# Design review: a nanobody on the helical face and C-terminal tail of a bacterial DUF4186 protein

## The target and its site

The target is a DUF4186 domain-containing protein from Bacteria; the sequence here may be one domain of it.

Target sequence: MRDLDAVFDALANSAFRRRFALGVREGRYLRERGMETVVAQAHELIARRLAPQAPLNDGKQTPFRGHPVFIAQHATATCCRTCLAKWHGIAAGKVLDDAERQHVVAAIERWLRAQPMPPAAETKDNPQRELPF

The binder is a nanobody, numbered sequentially along the chain shown rather than by an antibody scheme.

Starting binder sequence: EVQLLESGGGLVQPGGSLRLSCAASGRTFGIIIMAWFRQAPGKERELVSEIDSDGGTTYADSVKGRFTISRDNSKNTLYLQMNSLKPEDTAVYYCNAESFRGVRLSEYWGQGTLVTVSS

Structure prediction before any mutation:
Amino acid sequence: MRDLDAVFDALANSAFRRRFALGVREGRYLRERGMETVVAQAHELIARRLAPQAPLNDGKQTPFRGHPVFIAQHATATCCRTCLAKWHGIAAGKVLDDAERQHVVAAIERWLRAQPMPPAAETKDNPQRELPF
Amino acid sequence: EVQLLESGGGLVQPGGSLRLSCAASGRTFGIIIMAWFRQAPGKERELVSEIDSDGGTTYADSVKGRFTISRDNSKNTLYLQMNSLKPEDTAVYYCNAESFRGVRLSEYWGQGTLVTVSS
Repeated sequence: MRDLDAVFDALANSAFRRRFALGVREGRYLRERGMETVVAQAHELIARRLAPQAPLNDGKQTPFRGHPVFIAQHATATCCRTCLAKWHGIAAGKVLDDAERQHVVAAIERWLRAQPMPPAAETKDNPQRELPF
Repeated sequence: EVQLLESGGGLVQPGGSLRLSCAASGRTFGIIIMAWFRQAPGKERELVSEIDSDGGTTYADSVKGRFTISRDNSKNTLYLQMNSLKPEDTAVYYCNAESFRGVRLSEYWGQGTLVTVSS
């Protein structure tokens, strides 16, 4: 498992990974829910969608939008098991252990904390409102 | 909390079309992803398509170009338009939702609807 500083140095040299940015809607979600809530949600999403030995979404399936964690996963190369092996040195074909899950969430949190804070939303004054469905 | 009910399955000839529906009810505000899965006899369940809360979609390679996922938020209903059906598409199709309540992620499944593609 690669050191997180080394991973972020490598990501800074990738034109593809550098272009990801938090969208307005996902940025507002992060502001309204708070970083601690979104990091806790990242643990749940990673455990469900990435940690299994053979994830159902097989590396193509992390959405590009809809939740700040999804965008962060693409930006940090934590979006699929192939990317984890290439960028983070985390082998495919096994369940992620606790240290590996913590590493993935730490990469996501670090990227999210580096994002600019969006302006205050012009919503109907319900900052705890769930995402639309 | 979230109930999912699929409909629209049936028997269809190869090359035909079907449209599946999934009505969502209960605490639907926290849903971040809805999806269609399928399971053929003797095979593992596989992802067919997902749609996120912003309308972004993904498809399994085996259905890309033939299937279209969509949703109608006013009816809390997920759709799967299946065109150019092949015998290999025969399976029970399941509606799936992932939903946050606070920080907790929960997963919900429908009971499934059978699609049979046979001449």

The site has three parts. Target helices supply T37, A40, Q41, E44, L45, R48 and R49, a surface that turns from small and greasy to strongly basic. Beside them, a loop runs from L56 through P63, R65 and H67, with F70 just beyond. The C-terminal tail adds P132 and F133.

In the starting design, CDR3 lies along the helices: binder F100 rests on target Q41, L45 and H67, the backbone of G102 hydrogen-bonds to Q41, and E107 forms a salt bridge with R48. Binder E50 and E98 both pair with R49, while CDR1 offers greasy side chains to F70 and F133. Every structure and every outcome below is computed; a change in binding is a prediction, and nobody has measured it.

## CDR1 and CDR2 beside the tail, and the end of CDR3

The first variant carries two swaps, I31G in CDR1 and D52A in CDR2. Binder I31 packs against target F133, while D52 only grazes P63, R65 and G66. Consider I31G with D52A, which is predicted to worsen binding, so the starting design remains the current lead. The model settles on no dependable placement for the variant, so its new contacts cannot be read. Both swaps trim a side chain, and lost bulk may be part of the problem, but nothing here divides the blame.

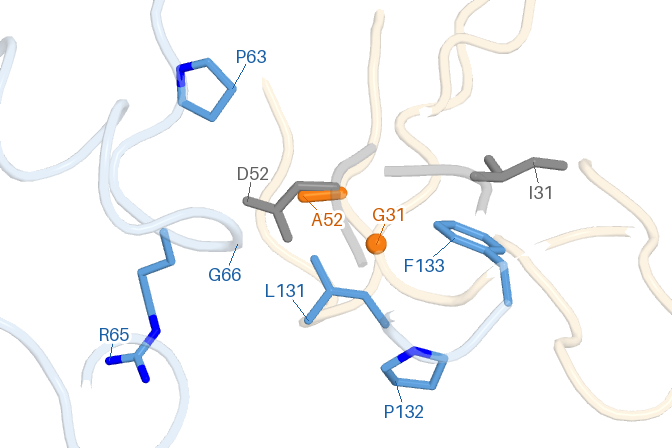
Close-up of I31G and D52A laid onto the earlier design's pose, old side chains gray, new ones orange, and target residues P63, R65, G66, L131, P132 and F133 blue. Each close-up shows one of several predicted models, with close polar atoms joined by dashes; some don't hold up in repeat predictions, and the text doesn't count them.

The next variant pairs S106P with E107D near the end of CDR3. S106 has no lasting contact with the target; E107 packs on target R48 and forms a salt bridge with it. Here S106P with E107D lowers predicted binding, and the current lead is unchanged. Again the predicted placement is too uncertain to interpret. Aspartate keeps the negative charge but is shorter, so it may reach R48 less well; the proline beside it could matter just as much.

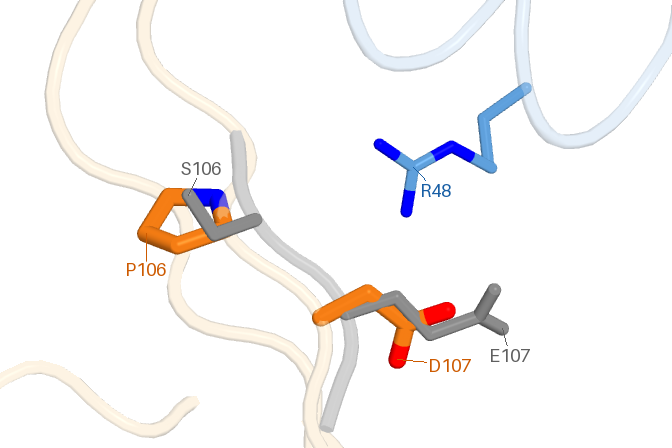
Close-up of S106P and E107D laid onto the earlier design's pose, with target residue R48.

## CDR2 over P63 and the neighboring arginines

D52F is a single swap at a CDR2 position where the aspartate only brushes target P63, R65 and G66. One would expect the D52F variant, compared with the current lead, to bind the target much more tightly, and it becomes the new lead. F52 now packs on P63. Nearby, binder D54 gives up its salt bridge with R25 and rests against R65, and E98 pairs with R48. A likely reason is that a greasy ring covers the proline better than a small charged group does.

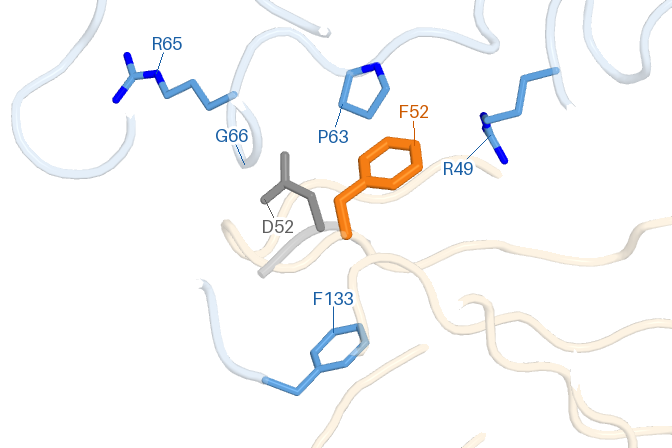
Close-up of D52F, with target residues R49, P63, R65, G66 and F133.

Two swaps follow together: I33Y in CDR1 and S53R in CDR2. I33 packs on target R49, and the side chain of S53 hydrogen-bonds to the backbone of G66. With I33Y and S53R, the association of this binder with the target is predicted to deteriorate, and the D52F design stays in the lead. R53 does find partners, packing on G66 and hydrogen-bonding to the backbone of P132. Y33, however, makes only glancing contact with R49, K60 and F133, and binder E50 loses its salt bridge with R49. That lost charge pairing may explain part of the drop, though the two swaps cannot be separated.

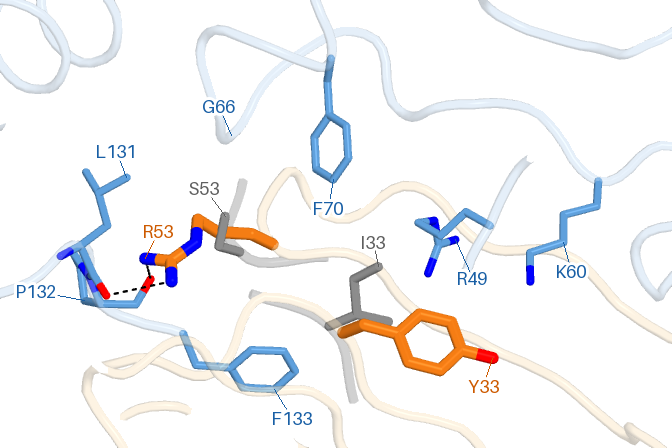
Close-up of I33Y and S53R, with target residues R49, K60, G66, F70, L131, P132 and F133.

## From F70 to the N57 edge

This variant joins I32L in CDR1 to T58N at the far end of CDR2. I32 lightly touches target L45, F70 and F133; T58 lightly touches N57 and K60. Consider I32L with T58N, which is predicted to improve binding, and the pair is carried forward. L32 now packs on F70, and N58 hydrogen-bonds to N57. Elsewhere, binder R71 gains a hydrogen bond to the backbone of P132, and R104 a salt bridge with E44. The new polar side chain at 58 plausibly suits the polar N57, but the gain belongs to the pair until something isolates either half.

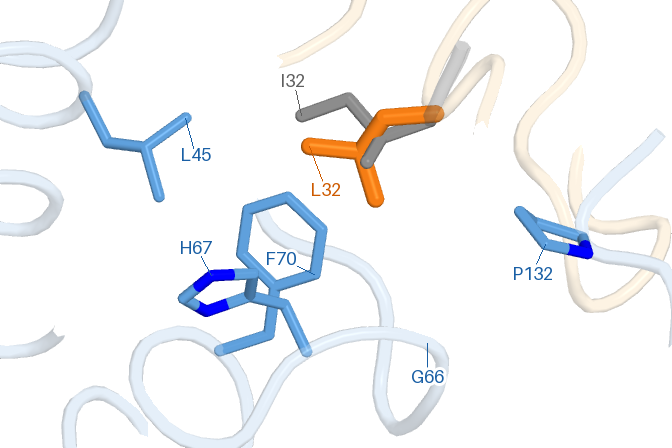
Close-up of I32L, with target residues L45, G66, H67, F70 and P132.

## The outer edge of CDR1 and the aromatic of CDR3

F29D and F100Y come next as a pair. In the current lead, F29 packs on target Q128 and R129, while F100 sits against Q41, E44, L45 and H67. Here F29D with F100Y lowers predicted binding sharply, and the lead does not change. No trustworthy placement emerges, so the contacts do not say which swap does the damage. Tyrosine's added hydroxyl may sit poorly in a spot filled by plain phenylalanine, but F29D needs a test of its own before that idea carries weight.

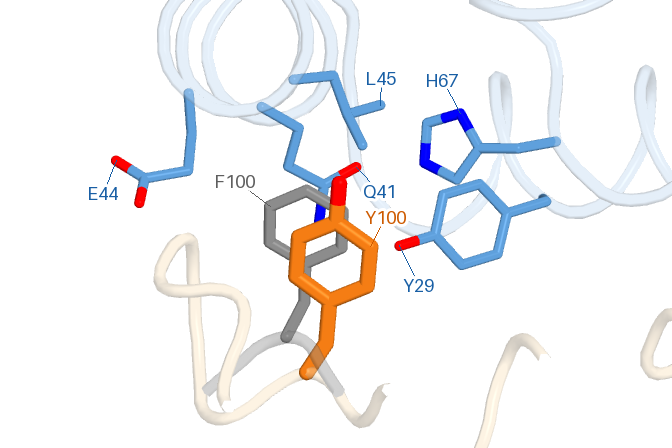
Close-up of F100Y, with target residues Y29, Q41, E44, L45 and H67.

## CDR2 again, from P63 to N57

G30Q in CDR1 is now combined with F52Y in CDR2. G30 has no lasting target contact, whereas F52 packs on target R49 and P63. One would expect the G30Q and F52Y variant, compared with the current lead, to bind the target more weakly, so it is set aside. Q30 still finds no steady partner. Y52 keeps P63 but lets go of R49, and binder I33 loses R49 as well. The reduced cover over R49 may be what costs binding, with G30Q not yet excluded.

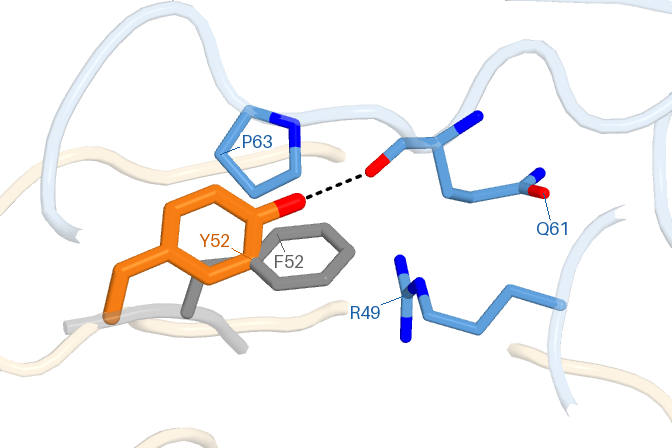
Close-up of F52Y, with target residues R49, Q61 and P63.

N58G tests the asparagine alone. N58 hydrogen-bonds to target N57. With N58G, the association of this binder with the target is predicted to deteriorate badly, and N58 stays. G58 merely grazes Q61, and the gain of an F29 contact with E130 does not make up for it. Glycine has no side chain with which to replace the hydrogen bond, which fits the size of the loss.

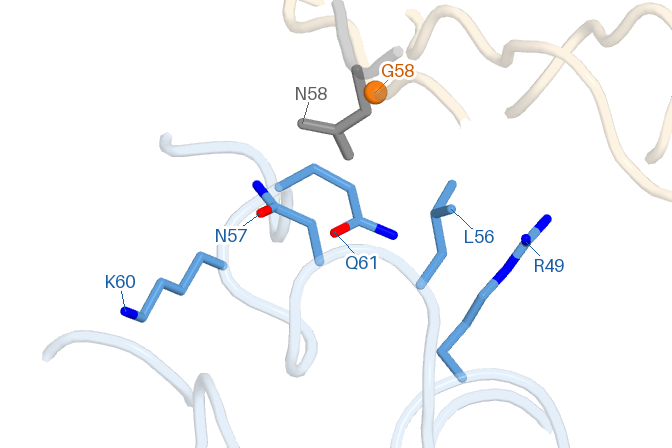
Close-up of N58G, with target residues R49, L56, N57, K60 and Q61.

F52M returns to the position facing R49 and P63, exchanging the ring for a flexible greasy chain. Consider F52M, which is predicted to worsen binding; the current lead holds its place. M52 still packs on P63 but not on R49. Binder S53 and D54 pick up contacts with R65 and P63, while R104 loses its salt bridge with E44. Greasiness alone seems not to be enough here, and the flat ring probably spans P63 and R49 better.

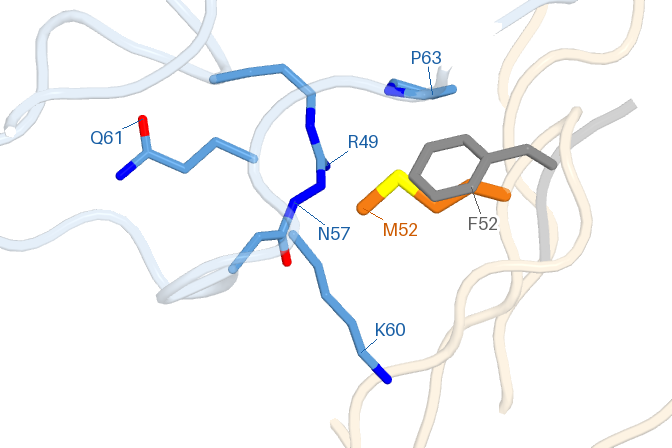
Close-up of F52M, with target residues R49, N57, K60, Q61 and P63.

## CDR3 along the helix, with CDR1 at F70

G102Y and V103L change neighbors in CDR3. The backbone of G102 hydrogen-bonds to target Q41, and V103 packs on T37 and A40. Here G102Y with V103L lowers predicted binding by a wide margin, and neither swap is kept. L103 holds on to T37 and A40, but Y102 only skims Q41 and the backbone hydrogen bond is gone. A bulky side chain at 102 may prevent the close approach that glycine allows.

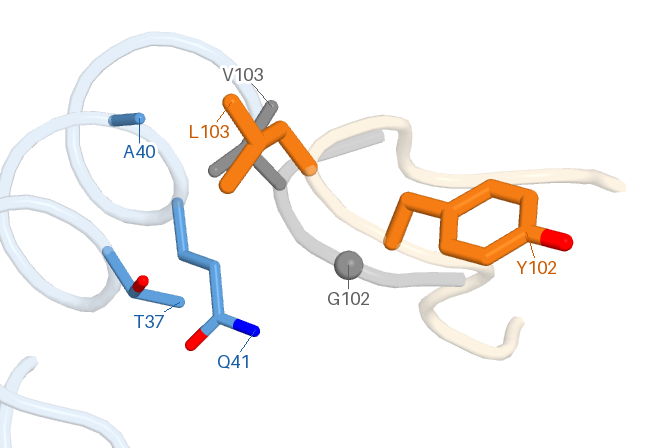
Close-up of G102Y and V103L, with target residues T37, A40 and Q41.

The following variant combines L32Y in CDR1 with G102S in CDR3. L32 packs on target F70, and G102 again supplies its backbone hydrogen bond to Q41. One would expect the L32Y and G102S variant, compared with the current lead, to bind the target far more weakly, and the lead stands. The model offers no reliable placement. Even a small side chain at 102 may be unwelcome, but L32Y could equally be responsible.

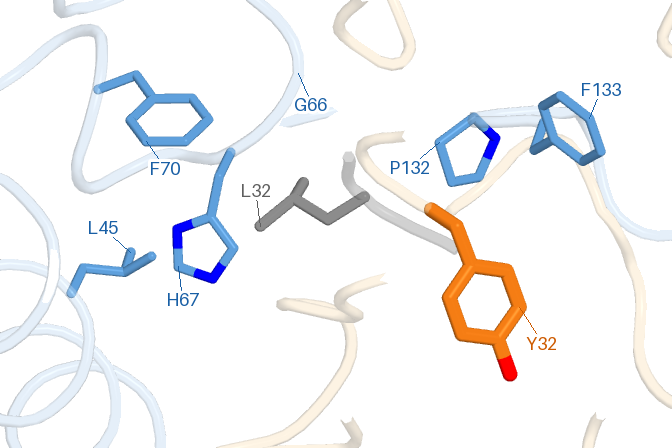
Close-up of L32Y laid onto the earlier design's pose, with target residues L45, G66, H67, F70, P132 and F133.

## The CDR1 edge, position 52 and the F70 contact

F29D now appears alone, replacing a phenylalanine that packs on target Q128 and R129. With F29D, the association of this binder with the target is predicted to hold about steady, so the current lead is kept. D29 has no lasting contact, and binder I31 and M34 both lose F133. In exchange, N58 hydrogen-bonds to the backbone of K60, and the backbone of Y59 to N57; these gains may offset the losses. The result also shifts suspicion for the earlier F29D and F100Y failure toward F100Y.

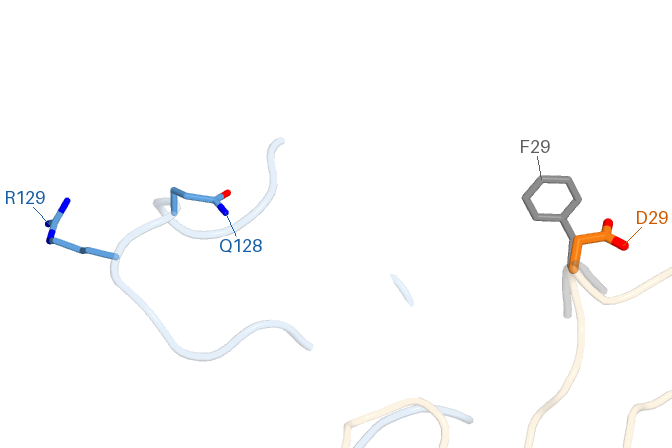
Close-up of F29D, with target residues Q128 and R129.

F52Y is likewise isolated, at the position where F52 packs on R49 and P63. Consider F52Y, which on its own is predicted to worsen binding, and F52 remains. Y52 retains P63 and again loses R49, even as S53 and D54 gain contacts with R65 and P63. The added polar hydroxyl is a plausible handicap on this surface, and G30Q is not needed to explain the earlier drop.

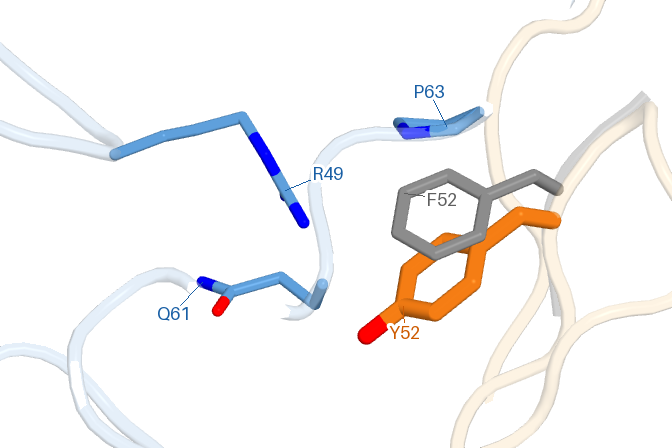
Close-up of F52Y as a single swap, with target residues R49, Q61 and P63.

L32S and N58H alter both positions introduced together earlier. L32 packs on target F70, and N58 hydrogen-bonds to N57. Here L32S with N58H lowers predicted binding severely, leaving the lead as it was. No dependable placement is found. Serine is small and polar, a poor replacement for leucine against an aromatic ring, though N58H may share the cost.

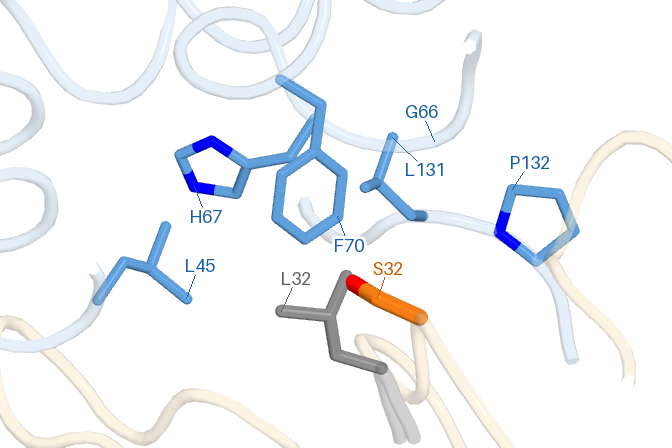
Close-up of L32S, with target residues L45, G66, H67, F70, L131 and P132.

## CDR3 on the helix, and CDR1 at R49

E98Q and V103P both fall in CDR3. E98 forms a salt bridge with target R48, and V103 packs on T37 and A40. One would expect the E98Q and V103P variant, compared with the current lead, to bind the target more tightly, and it takes over as the lead. The contacts do not explain why: Q98 just touches R48, P103 rests only lightly on T37, A40, Q41 and E44, and R71 loses its hydrogen bond to P132. Proline may help by stiffening the loop, but the pair is never split.

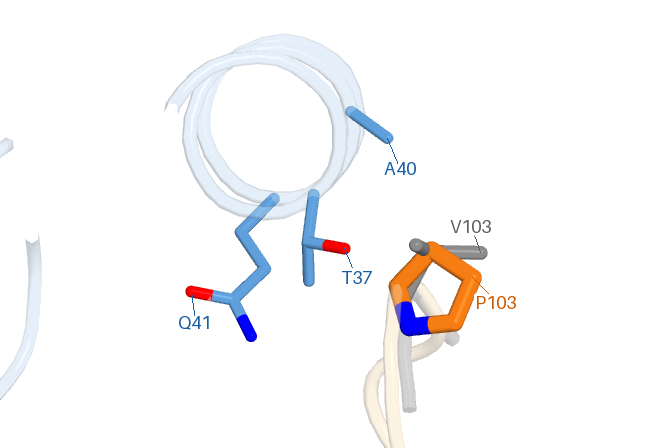
Close-up of V103P, with target residues T37, A40 and Q41.

I33W enlarges the CDR1 side chain that packs on target R49. With I33W, the association of this binder with the target is predicted to hold about level, so I33 is retained. W33 spreads over L45, R48 and R49, and N58 regains its hydrogen bond to N57. The added contact brings no clear predicted benefit, and the contacts do not show what cancels it.

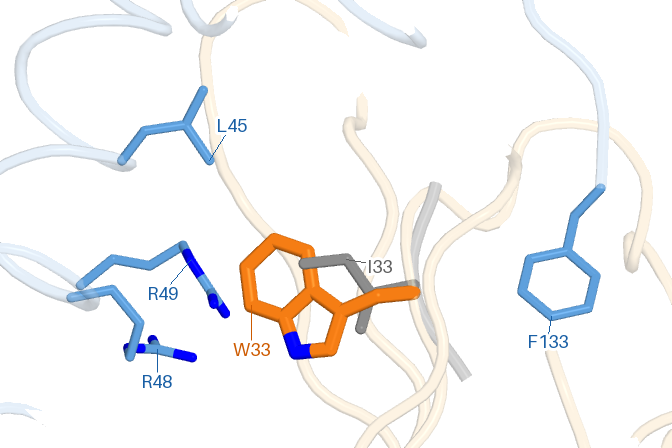
Close-up of I33W, with target residues L45, R48, R49 and F133.

The overall best is therefore the design carrying D52F, I32L, T58N, E98Q and V103P, predicted to bind far more tightly than the starting design.

Final binder sequence: EVQLLESGGGLVQPGGSLRLSCAASGRTFGILIMAWFRQAPGKERELVSEIFSDGGTNYADSVKGRFTISRDNSKNTLYLQMNSLKPEDTAVYYCNAQSFRGPRLSEYWGQGTLVTVSS

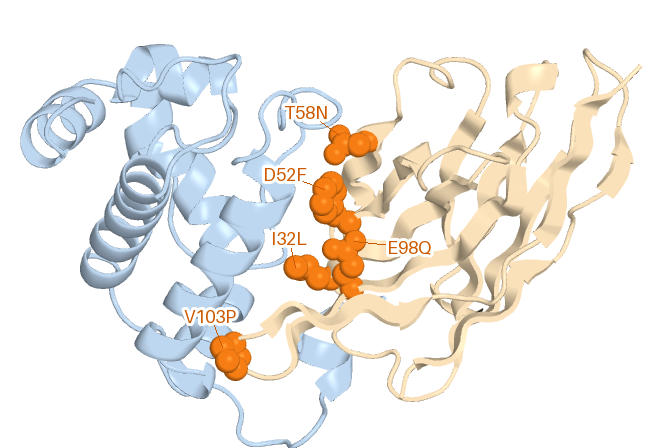
The whole final complex, target pale blue and binder pale orange, with the side chains that differ from the start shown as orange spheres.

## What this target wants from a binder

The predictions favor phenylalanine at binder position 52, over target P63 and R49. Aspartate, tyrosine and methionine all fare worse there, so both the ring and its lack of a polar group seem to count. At 58 they favor asparagine beside N57 and Q61; glycine is costly by itself, while histidine is tested only alongside L32S.

Against F70, a greasy leucine at 32 looks sensible. Tyrosine and serine appear only in failing pairs, so the case against them is suggestive. At 33, isoleucine and tryptophan are predicted to serve equally well beside R49. Position 29 tolerates even aspartate, which makes it a poor place to seek large gains.

In CDR3, the safer course is to keep F100 against L45 and H67, and to leave G102 bare so that its backbone can meet Q41. Proline at 103 and glutamine at 98 are favored as a pair, with credit unassigned. The basic patch of R48 and R49 suits acids at 107 and 50, yet the E98Q result warns that not every salt bridge there is needed. Nor is a longer contact list a reliable guide: R71's hydrogen bond to P132 disappears in weaker, equal and stronger predicted binders alike.